Biochemist: The target is ribosome hibernation promoting factor from Alphaproteobacteria: MEVTMAFRVSGRNLEVGEAMQERITERVRGATTKYFDGGFSGHATIGKDGFGYLTECVVHLDSGVTLEAEGMSADAYDSADKAADNIEKRLRRYKRKRTDHRDGRDKRTVS

The starting binder is an antibody Fv: VH: QITLKESGPTLVKPTQTLTLTCTFSGFSASTKGINMSWIRQPPGKALEWLASINLYDMRGYNPSLKSRLTVTKDTSKNQVVLTMTNMDPVDTATYYCARMVRTYFDYWGQGTLVTVSS VL: DIQMTQSPSSLSTSVGDRVTITCRASQDVRNYLAWYQQKPGKAPKLLIYDASRLESGVASRFSGSGSGTDFTFTISSLQPEDVATYFCQQSFYSHFTFGQGTKLEIK

Folding the sequences together gives this model.
């Protein structure tokens, strides 16, 4: 089953080449499919921020949850990688919360 | 209301280390997209960027002066500190603290004239 | 080492006149160019960013144009309060550099 991808990568006053677009998209897809079974959509924006680059990433899960993260580095590719890493951290936290809440694993539950 | 104010010595001797403090209000240095910066202007001459620091504690320096410059911040005090070693009379200038958004300096302090003389 | 060369170095003209100042970069800086106004004894004030974008609160008589290496700053109708030195600044390269300025006076 193919996960629907409506994920856009754009520049903030910056031309973003195909290699960068593919890199961010693949990182986000990989992180999302690791921790979430549904589809997702979203976008990333990359641009100069002072003497460095800021990548901002927004992921909308089919569950209705929106996750946001960013990455900052002197290198544009590294800023994108950091943003994707931080999205993955948000996804991991999201999965842990849903798993704990949904399974009712508090001490009141006797198996 | 956004304000920036430079403080520190106005007279230093050659070879001494200059330390300047910028105290600001009306915004937080932890705000995304804000870079606190130091820029100087020798009398009658062009502005020269010295250093910037962002909320991620990343620091950028003018390459020609990098070995002499250190920028630090104290977010709890709304302060940014510039240290410049081995001062020389050619370093006589007005030193500005400025806020950088994206890559442009949208708010500046009034500046402080630092004279380097024996 | 991006050199920013402004022209002219000084200019004297009359209230109501159109003022044009140019800035040339030694290398392509795309649209990463700003214009600042500095009145005597005061800090610079940002007027134009991204070559042509007017900063909030800045009068509409100020404008900028250009890209790459050649940029123009214009005051459509000079006012008495516009007496100042004007600077361009490139920010495409992380060693931010400024032009040496154009001093604007009224006859």
């Amino acid at each position: 089953m193919e996960v629907t991808m409506a994920f856009r990568v754009s520049g903030r006053n910056l031309e973003v080449g195909e290699a960068m677009q593919e890199r961010i998209t693949e990182r986000v897809r990989g992180a999302t499919t690791k921790y979430f079974d549904g589809g997702f959509s979203g976008h990333a924006t990359i641009g100069k921020d002072g003497f460095g680059y800021l990548t901002e990433c927004v992921v909308h899960l089919d569950s209705g949850v929106t996750l946001e993260a960013e990455g900052m580095s002197a290198d544009a590719y590294d800023s994108a990688d950091k943003a994707a890493d931080n999205i993955e951290k948000r996804l991991r936290r999201y999965k842990r919360k849903r798993t704990d809440h949904r399974d009712g694993r508090d001490k009141r539950t006797v198996s | 209301q956004i304000t920036l104010k430079e403080s520190g010595p106005t007279l230093v001797k050659p070879t001494q280390t200059l330390t300047l403090t910028c105290t600001f209000s009306g915004f937080s240095a932890s705000t995304k997209g804000i870079n606190m910066s130091w820029i100087r202007q020798p009398p009658g001459k062009a502005l020269e960027w010295l250093a910037s620091i962002n909320l991620y504690d990343m620091r950028g320096y003018n390459p020609s002066l990098k070995s002499r410059l250190t920028v630090t911040k104290d977010t709890s005090k709304n302060q940014v500190v510039l240290t410049m070693t081995n001062m020389d009379p050619v370093d006589t200038a007005t030193y500005y603290c400025a806020r950088m958004v994206r890559t442009y300096f949208d708010y500046w302090g009034q500046g402080t004239l630092v004279t380097v003389s024996s | 080492d991006i050199q920013m060369t402004q022209s002219p170095s000084s200019l004297s003209t009359s209230v109501g006149d159109r003022v044009t100042i140019t800035c040339r970069a030694s290398q392509d800086v795309r649209n990463y160019l700003a214009w600042y106004q500095q009145k005597p004894g005061k800090a610079p004030k940002l007027l134009i960013y991204d070559a042509s974008r007017l900063e909030s609160g800045v009068a509409s008589r100020f404008s900028g144009s250009g890209s790459g290496t050649d940029f123009t700053f214009t005051i459509s109708s000079l006012q008495p309060e516009d007496v100042a030195t004007y600077f361009c600044q490139q920010s495409f390269y992380s060693h931010f550099t400024f032009g040496q300025g154009t001093k604007l006076e009224i006859k």

How does it sit?

Structural biologist: Every structure and change in binding here is computed, not measured. Numbering is sequential along each chain; HC and LC mark the binder's heavy and light chains, and unprefixed residues are the target's.

The antibody surrounds the Gly50–Phe51 loop, with HC Ser52, HC Met58, LC Ser94 and LC Phe96 against Phe51. On the adjoining strands, HC Lys32 forms salt bridges with Glu56 and Glu70, while HC Tyr56 meets Glu70 and Met72. The light chain hydrogen-bonds to Asn13 and Lys48.

Biochemist: Does changing HC glycine 33 to histidine, LC tyrosine 32 to phenylalanine and LC glutamate 55 to histidine make binding less effective?

Structural biologist: No, more effective in the prediction, so this becomes the best design so far. HC His33 hydrogen-bonds to Asp49, which glycine only grazes, and that plausibly helps. LC Phe32 stays against Lys48 but, lacking the hydroxyl, loses the bond to Asn13's backbone. Neither residue at LC 55 makes steady contact. The three contributions cannot be separated.

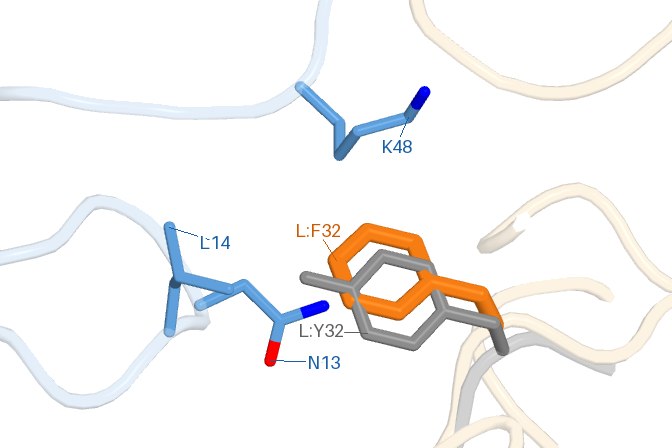
LC tyrosine 32 to phenylalanine near Asn13 and Lys48, with the old side chain gray, the new orange and target residues blue. These views use one predicted model apiece and draw its polar contacts as dashes; the text follows the consensus of the predictions, so the two can differ.

Biochemist: Rate LC asparagine 31 to phenylalanine with LC aspartate 50 to tyrosine: helps, hurts or neutral?

Structural biologist: It hurts predicted binding, and neither is kept. LC 31 gives up its hydrogen bond to Asn13 for no lasting contact, while LC Tyr50 leans on Asn13, which the aspartate scarcely reaches. A ring may be a poor substitute for a polar partner to that amide.

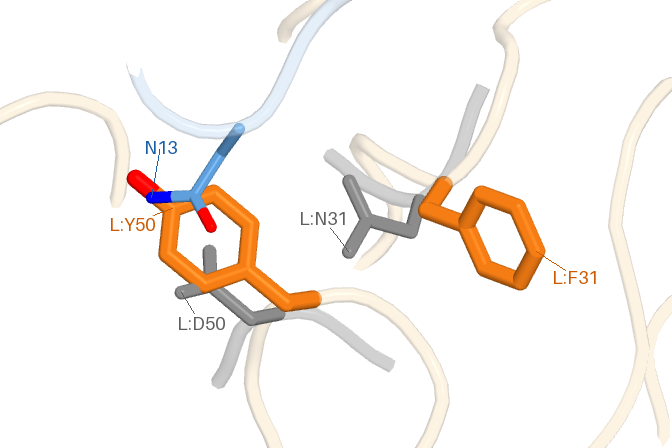
LC aspartate 50 to tyrosine and LC asparagine 31 to phenylalanine, beside Asn13.

Biochemist: Is changing HC serine 52, HC asparagine 54 and HC methionine 58 all to valine bad news?

Structural biologist: Yes, very bad news for predicted binding, and the variant is dropped. It has no reliable placement, so its contacts are unknown. All three original residues border Phe51, and the methionine also reaches Met72 and Ser73. Short, branched valines may fit that surface poorly.

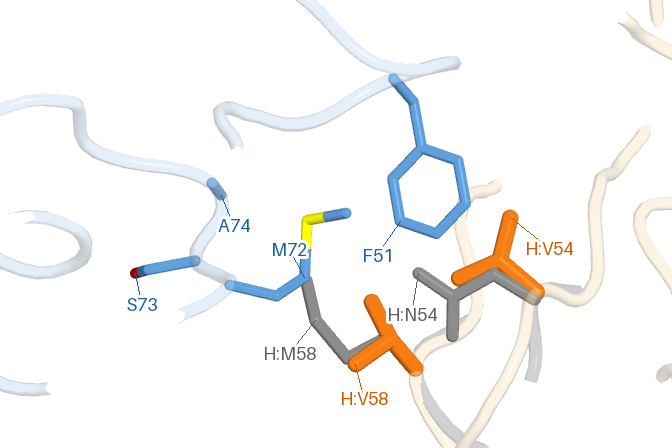
HC methionine 58 and HC asparagine 54 to valine, overlaid on the earlier pose near Phe51 and Met72.

Biochemist: Is binding better with LC phenylalanine 32 to tyrosine, LC phenylalanine 92 to arginine and LC serine 94 to asparagine?

Structural biologist: No, it is predicted to be worse, so none stays. LC Tyr32 shifts from Lys48 to bond with Asn13's backbone again. LC Asn94 keeps serine's Phe51 contact and adds hydrogen bonds to Lys48 and Phe51's backbone. However, LC Arg92 loses the backbone bond to Lys48, and its positive charge may be unwelcome there.

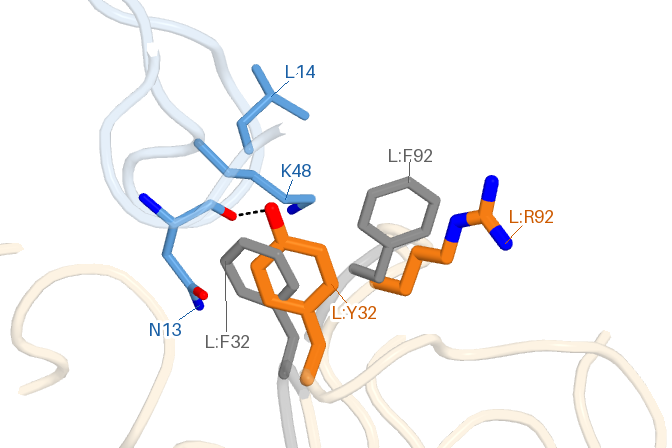
LC phenylalanine 32 to tyrosine and LC phenylalanine 92 to arginine, near Asn13 and Lys48.

Biochemist: True or false: HC asparagine 35 to threonine, HC glycine 60 to alanine and HC arginine 102 to glutamate together alter binding very little.

Structural biologist: False; computed binding improves, and all three carry forward. HC Thr35 and HC Ala60 settle against Phe51, which their predecessors only brush, perhaps because methyl groups suit its ring. HC Glu102 keeps the backbone hydrogen bond with Gly50 and removes a positive charge near Arg12, probably easing repulsion.

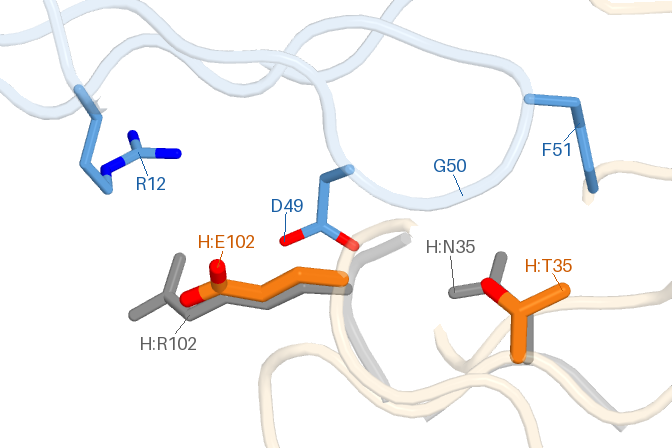
HC arginine 102 to glutamate and HC asparagine 35 to threonine, with Arg12, Gly50 and Phe51.

Biochemist: Do HC threonine 35 to aspartate and HC glutamate 102 to lysine make the binder less effective?

Structural biologist: Yes, far less effective as modelled, and both are discarded. HC Asp35 still touches Phe51 and even bonds to its backbone, but sits near the likewise negative Asp49, a likely penalty. HC Lys102 retains the Gly50 backbone bond, while LC Asp50 loses its bond to Asn13.

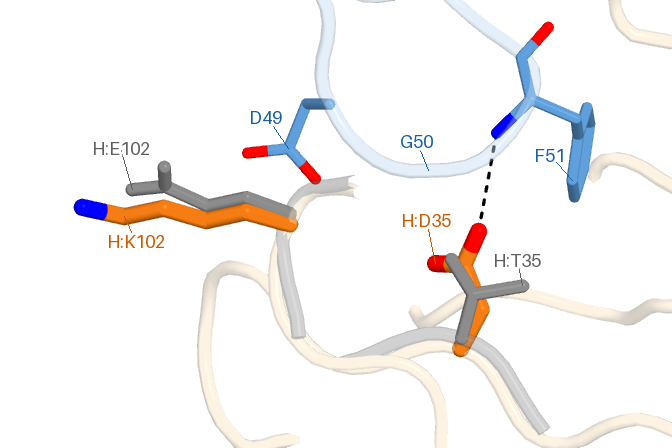
HC threonine 35 to aspartate and HC glutamate 102 to lysine, near Asp49, Gly50 and Phe51.

Biochemist: How do you rate HC isoleucine 53 to phenylalanine, LC asparagine 31 to leucine and LC phenylalanine 96 to isoleucine?

Structural biologist: They hurt predicted binding greatly and are left behind. No dependable complex emerges, so I can only reason from the old contacts. Leucine cannot reproduce LC Asn31's hydrogen bond to Asn13, and LC 96 loses the ring that covers Gly50 and Phe51. HC Ile53 hardly meets the target.

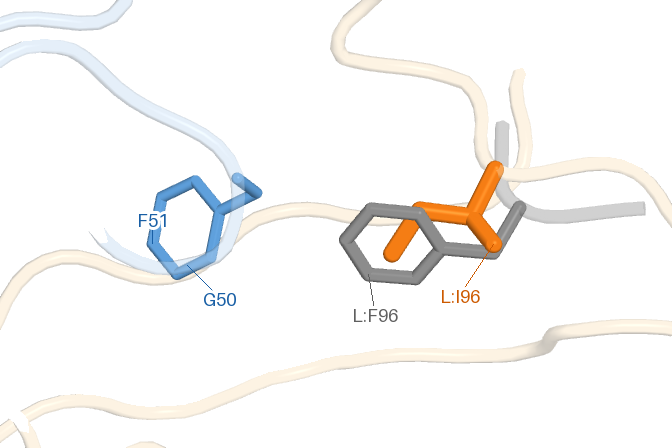
LC phenylalanine 96 to isoleucine, beside Gly50 and Phe51.

Biochemist: Is HC histidine 33 to tryptophan with HC valine 101 to tyrosine bad news for binding?

Structural biologist: No, the prediction is good news, making this the best design so far. HC Trp33 trades histidine's Asp49 hydrogen bond for broad contact with Arg12, Gly47, Asp49 and Leu54. HC Tyr101 hydrogen-bonds to Arg12, where valine has no steady partner. HC Glu102 now forms a salt bridge with Arg12 and bonds to Asn13, as LC Asn31 and LC Asp50 release it. The wider ring and the network around Arg12 seem to outweigh the losses.

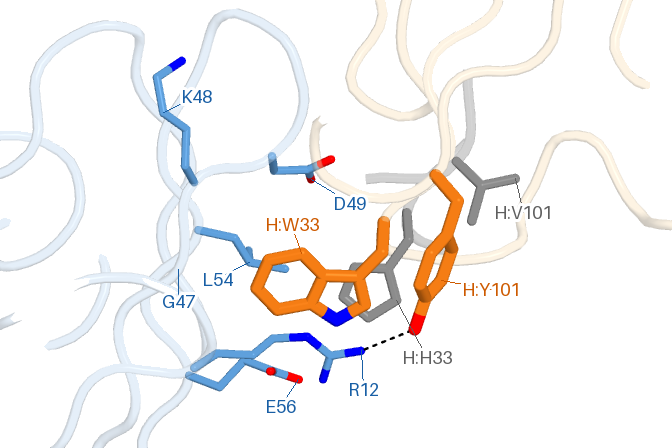
HC histidine 33 to tryptophan and HC valine 101 to tyrosine, with Arg12, Gly47, Asp49 and Leu54.

Biochemist: Does it bind better with HC tryptophan 33 to histidine, HC threonine 35 to aspartate and HC glutamate 102 to lysine?

Structural biologist: No, far worse by prediction, so nothing is adopted. Its position on the target is uncertain. The changes remove the broad ring and Arg12's acidic partner, and could put like charges beside both Arg12 and Asp49.

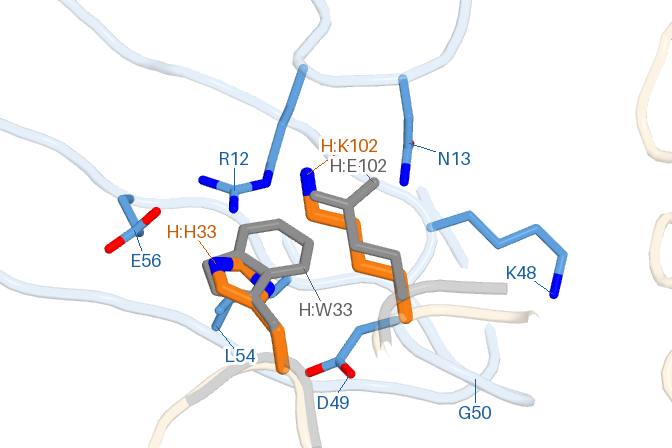
HC tryptophan 33 to histidine and HC glutamate 102 to lysine, overlaid on the earlier pose near Arg12 and Asp49.

Biochemist: True or false: HC isoleucine 53 to phenylalanine with HC alanine 60 to tyrosine makes little difference to the best design so far.

Structural biologist: False; expected binding deteriorates sharply, and the pair is rejected. HC Ala60 already touches Phe51 and HC Ile53 skims it, so large rings might crowd that pocket. Without a trustworthy structure, that remains a guess.

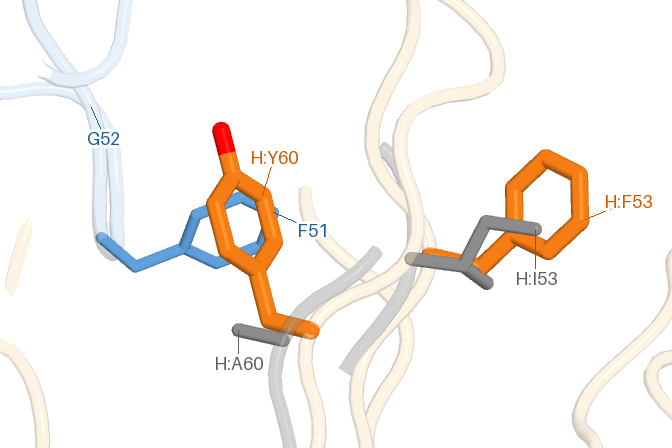
HC alanine 60 to tyrosine and HC isoleucine 53 to phenylalanine, overlaid on the earlier pose near Phe51.

Biochemist: Do HC glutamate 102 to glutamine and LC serine 94 to leucine render binding less effective?

Structural biologist: Yes, much less effective in the prediction, so both are dropped. HC Gln102 keeps the bonds to Asn13 and Gly50 but, being neutral, loses the Arg12 salt bridge. LC Leu94 makes less contact with Phe51 than serine does, and LC Phe96 also leaves that ring. Either the lost charge or the disturbed pocket could be responsible.

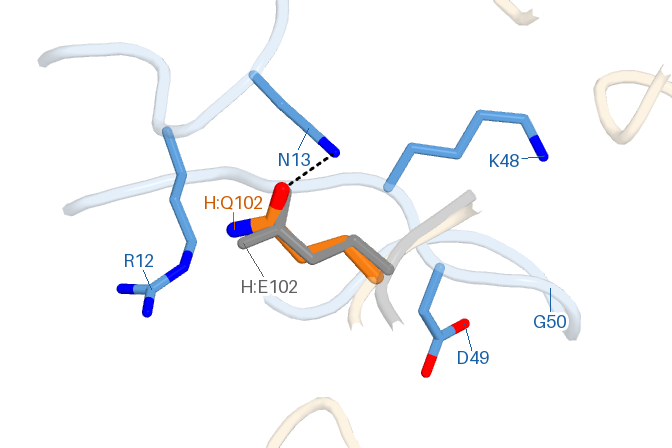
HC glutamate 102 to glutamine, with Arg12, Asn13 and Gly50.

Biochemist: Rate HC tryptophan 33 to leucine, HC serine 52 to asparagine and LC phenylalanine 96 to isoleucine: helps, hurts or neutral?

Structural biologist: This hurts computed binding badly and is set aside. The antibody sits differently, with HC Leu33 against Ala74 instead of tryptophan's patch around Asp49. HC Asn52 and LC Ile96 lose Phe51 and find no steady replacement, suggesting that the replaced residues help set the orientation.

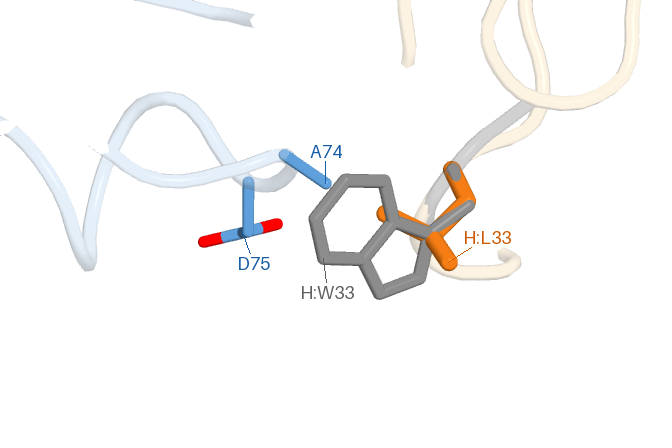
HC tryptophan 33 to leucine near Ala74 and Asp75, with the old binder overlaid on the new pose.

Biochemist: Are HC threonine 103 to isoleucine, LC serine 94 to phenylalanine and LC phenylalanine 96 to isoleucine bad news?

Structural biologist: Yes, predicted binding falls steeply, and none is retained. HC Thr103 normally rests on Lys48, and the two LC residues flank Phe51. Redistributing bulk may spoil the fit around that loop, but the variant's arrangement is too uncertain to tell.

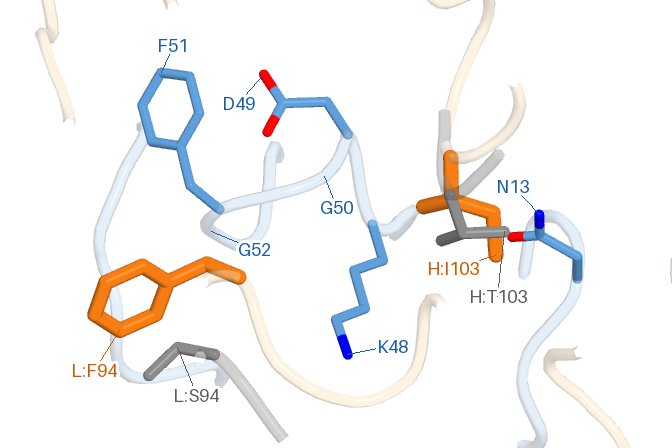
HC threonine 103 to isoleucine and LC serine 94 to phenylalanine, near Lys48 and Phe51.

Biochemist: Is binding better with HC serine 52 to threonine, HC threonine 103 to alanine and LC phenylalanine 32 to isoleucine?

Structural biologist: No, it is computed to be far worse, so the best design so far stands. There is no convincing placement to inspect. Shrinking HC Thr103 and LC Phe32 could strip support from Lys48, while a branch at HC 52 might crowd Phe51.

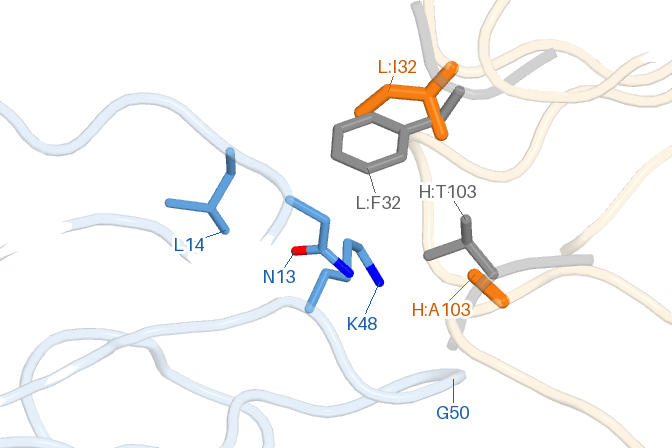
LC phenylalanine 32 to isoleucine and HC threonine 103 to alanine, overlaid on the earlier pose near Asn13 and Lys48.

Biochemist: True or false: HC tryptophan 33 to lysine with HC tyrosine 101 to glutamate leaves binding much the same.

Structural biologist: False; modelled binding deteriorates, and neither stays. HC Lys33 keeps much of tryptophan's contact and gains a salt bridge with Glu56, but brings positive charge close to Arg12. HC Glu101 lacks tyrosine's bond to Arg12, and HC Glu102 loses its salt bridge there. Disrupting that network apparently costs more than the new pairing returns.

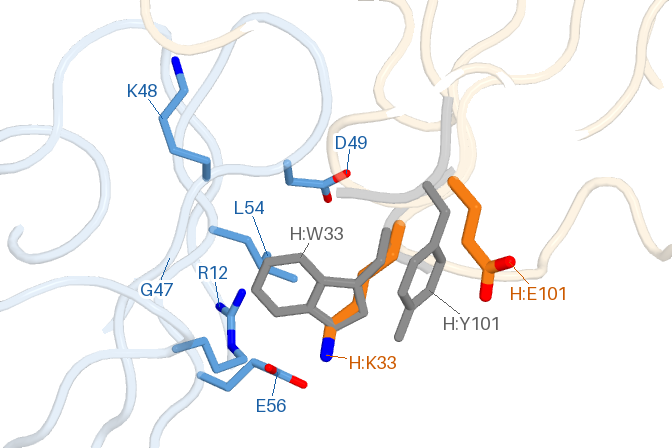
HC tryptophan 33 to lysine and HC tyrosine 101 to glutamate, with Arg12, Asp49 and Glu56.

Biochemist: Do HC tryptophan 33 to glutamine, HC methionine 100 to glutamine and LC phenylalanine 92 to tryptophan make the binder less effective?

Structural biologist: Yes, far less effective by prediction, and they are not kept. Of tryptophan's partners, HC Gln33 retains only Asp49, while HC Tyr101 and HC Glu102 both lose Arg12. HC Gln100 touches Gly50 as methionine does. LC Trp92 gains contact with Leu14 and Lys48, seemingly too little to compensate.

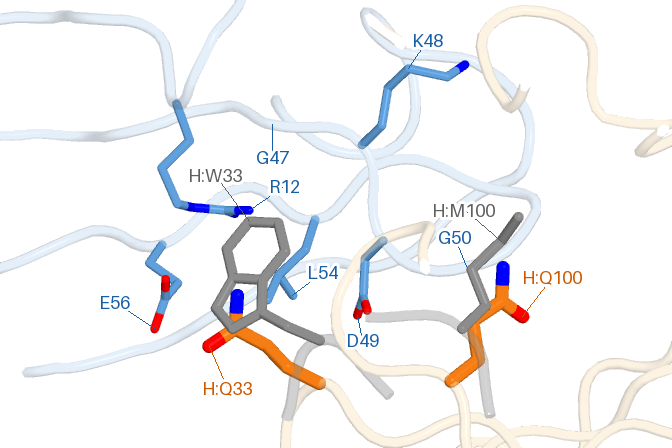
HC tryptophan 33 and HC methionine 100 to glutamine, near Arg12, Asp49 and Gly50.

Biochemist: Which design is best overall?

Structural biologist: The one carrying HC Trp33, HC Thr35, HC Ala60, HC Tyr101, HC Glu102, LC Phe32 and LC His55. It is predicted to bind far better than the start, with a confidently modelled interface. Its sequence is: VH: QITLKESGPTLVKPTQTLTLTCTFSGFSASTKWITMSWIRQPPGKALEWLASINLYDMRAYNPSLKSRLTVTKDTSKNQVVLTMTNMDPVDTATYYCARMYETYFDYWGQGTLVTVSS VL: DIQMTQSPSSLSTSVGDRVTITCRASQDVRNFLAWYQQKPGKAPKLLIYDASRLHSGVASRFSGSGSGTDFTFTISSLQPEDVATYFCQQSFYSHFTFGQGTKLEIK

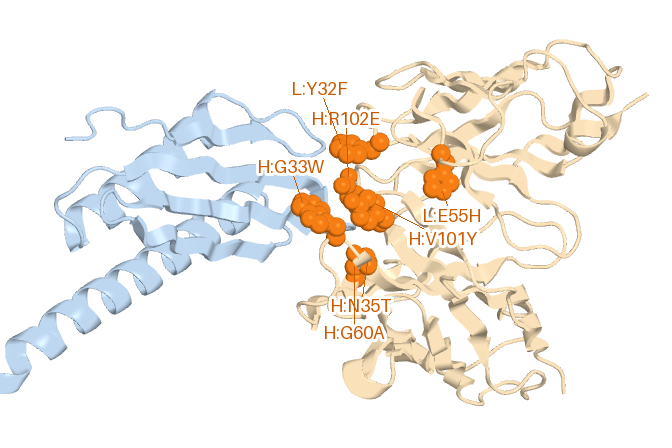
The whole final complex, with the target pale blue, the binder pale orange and side chains that differ from the start as orange spheres.

Biochemist: What does this target want from a binder?

Structural biologist: The changes come in groups, so individual preferences are inferred. The predictions favor a snug pocket for Phe51, with small residues at HC 35, HC 52, HC 60 and LC 94, flexible methionine at HC 58 and an aromatic ring at LC 96. Around Arg12, they favor a broad ring at HC 33, a hydrogen-bonding tyrosine at HC 101 and an acid at HC 102, whose backbone holds Gly50. The favored design also keeps HC Thr103 and LC Phe32 against Lys48. HC Lys32 and HC Tyr56 engage Glu70, though no variant tests them.

The predictions disfavor positive charge near Arg12, an acid at HC 35 beside Asp49, extra bulk around Phe51, and giving up the rings at HC 33 or LC 96.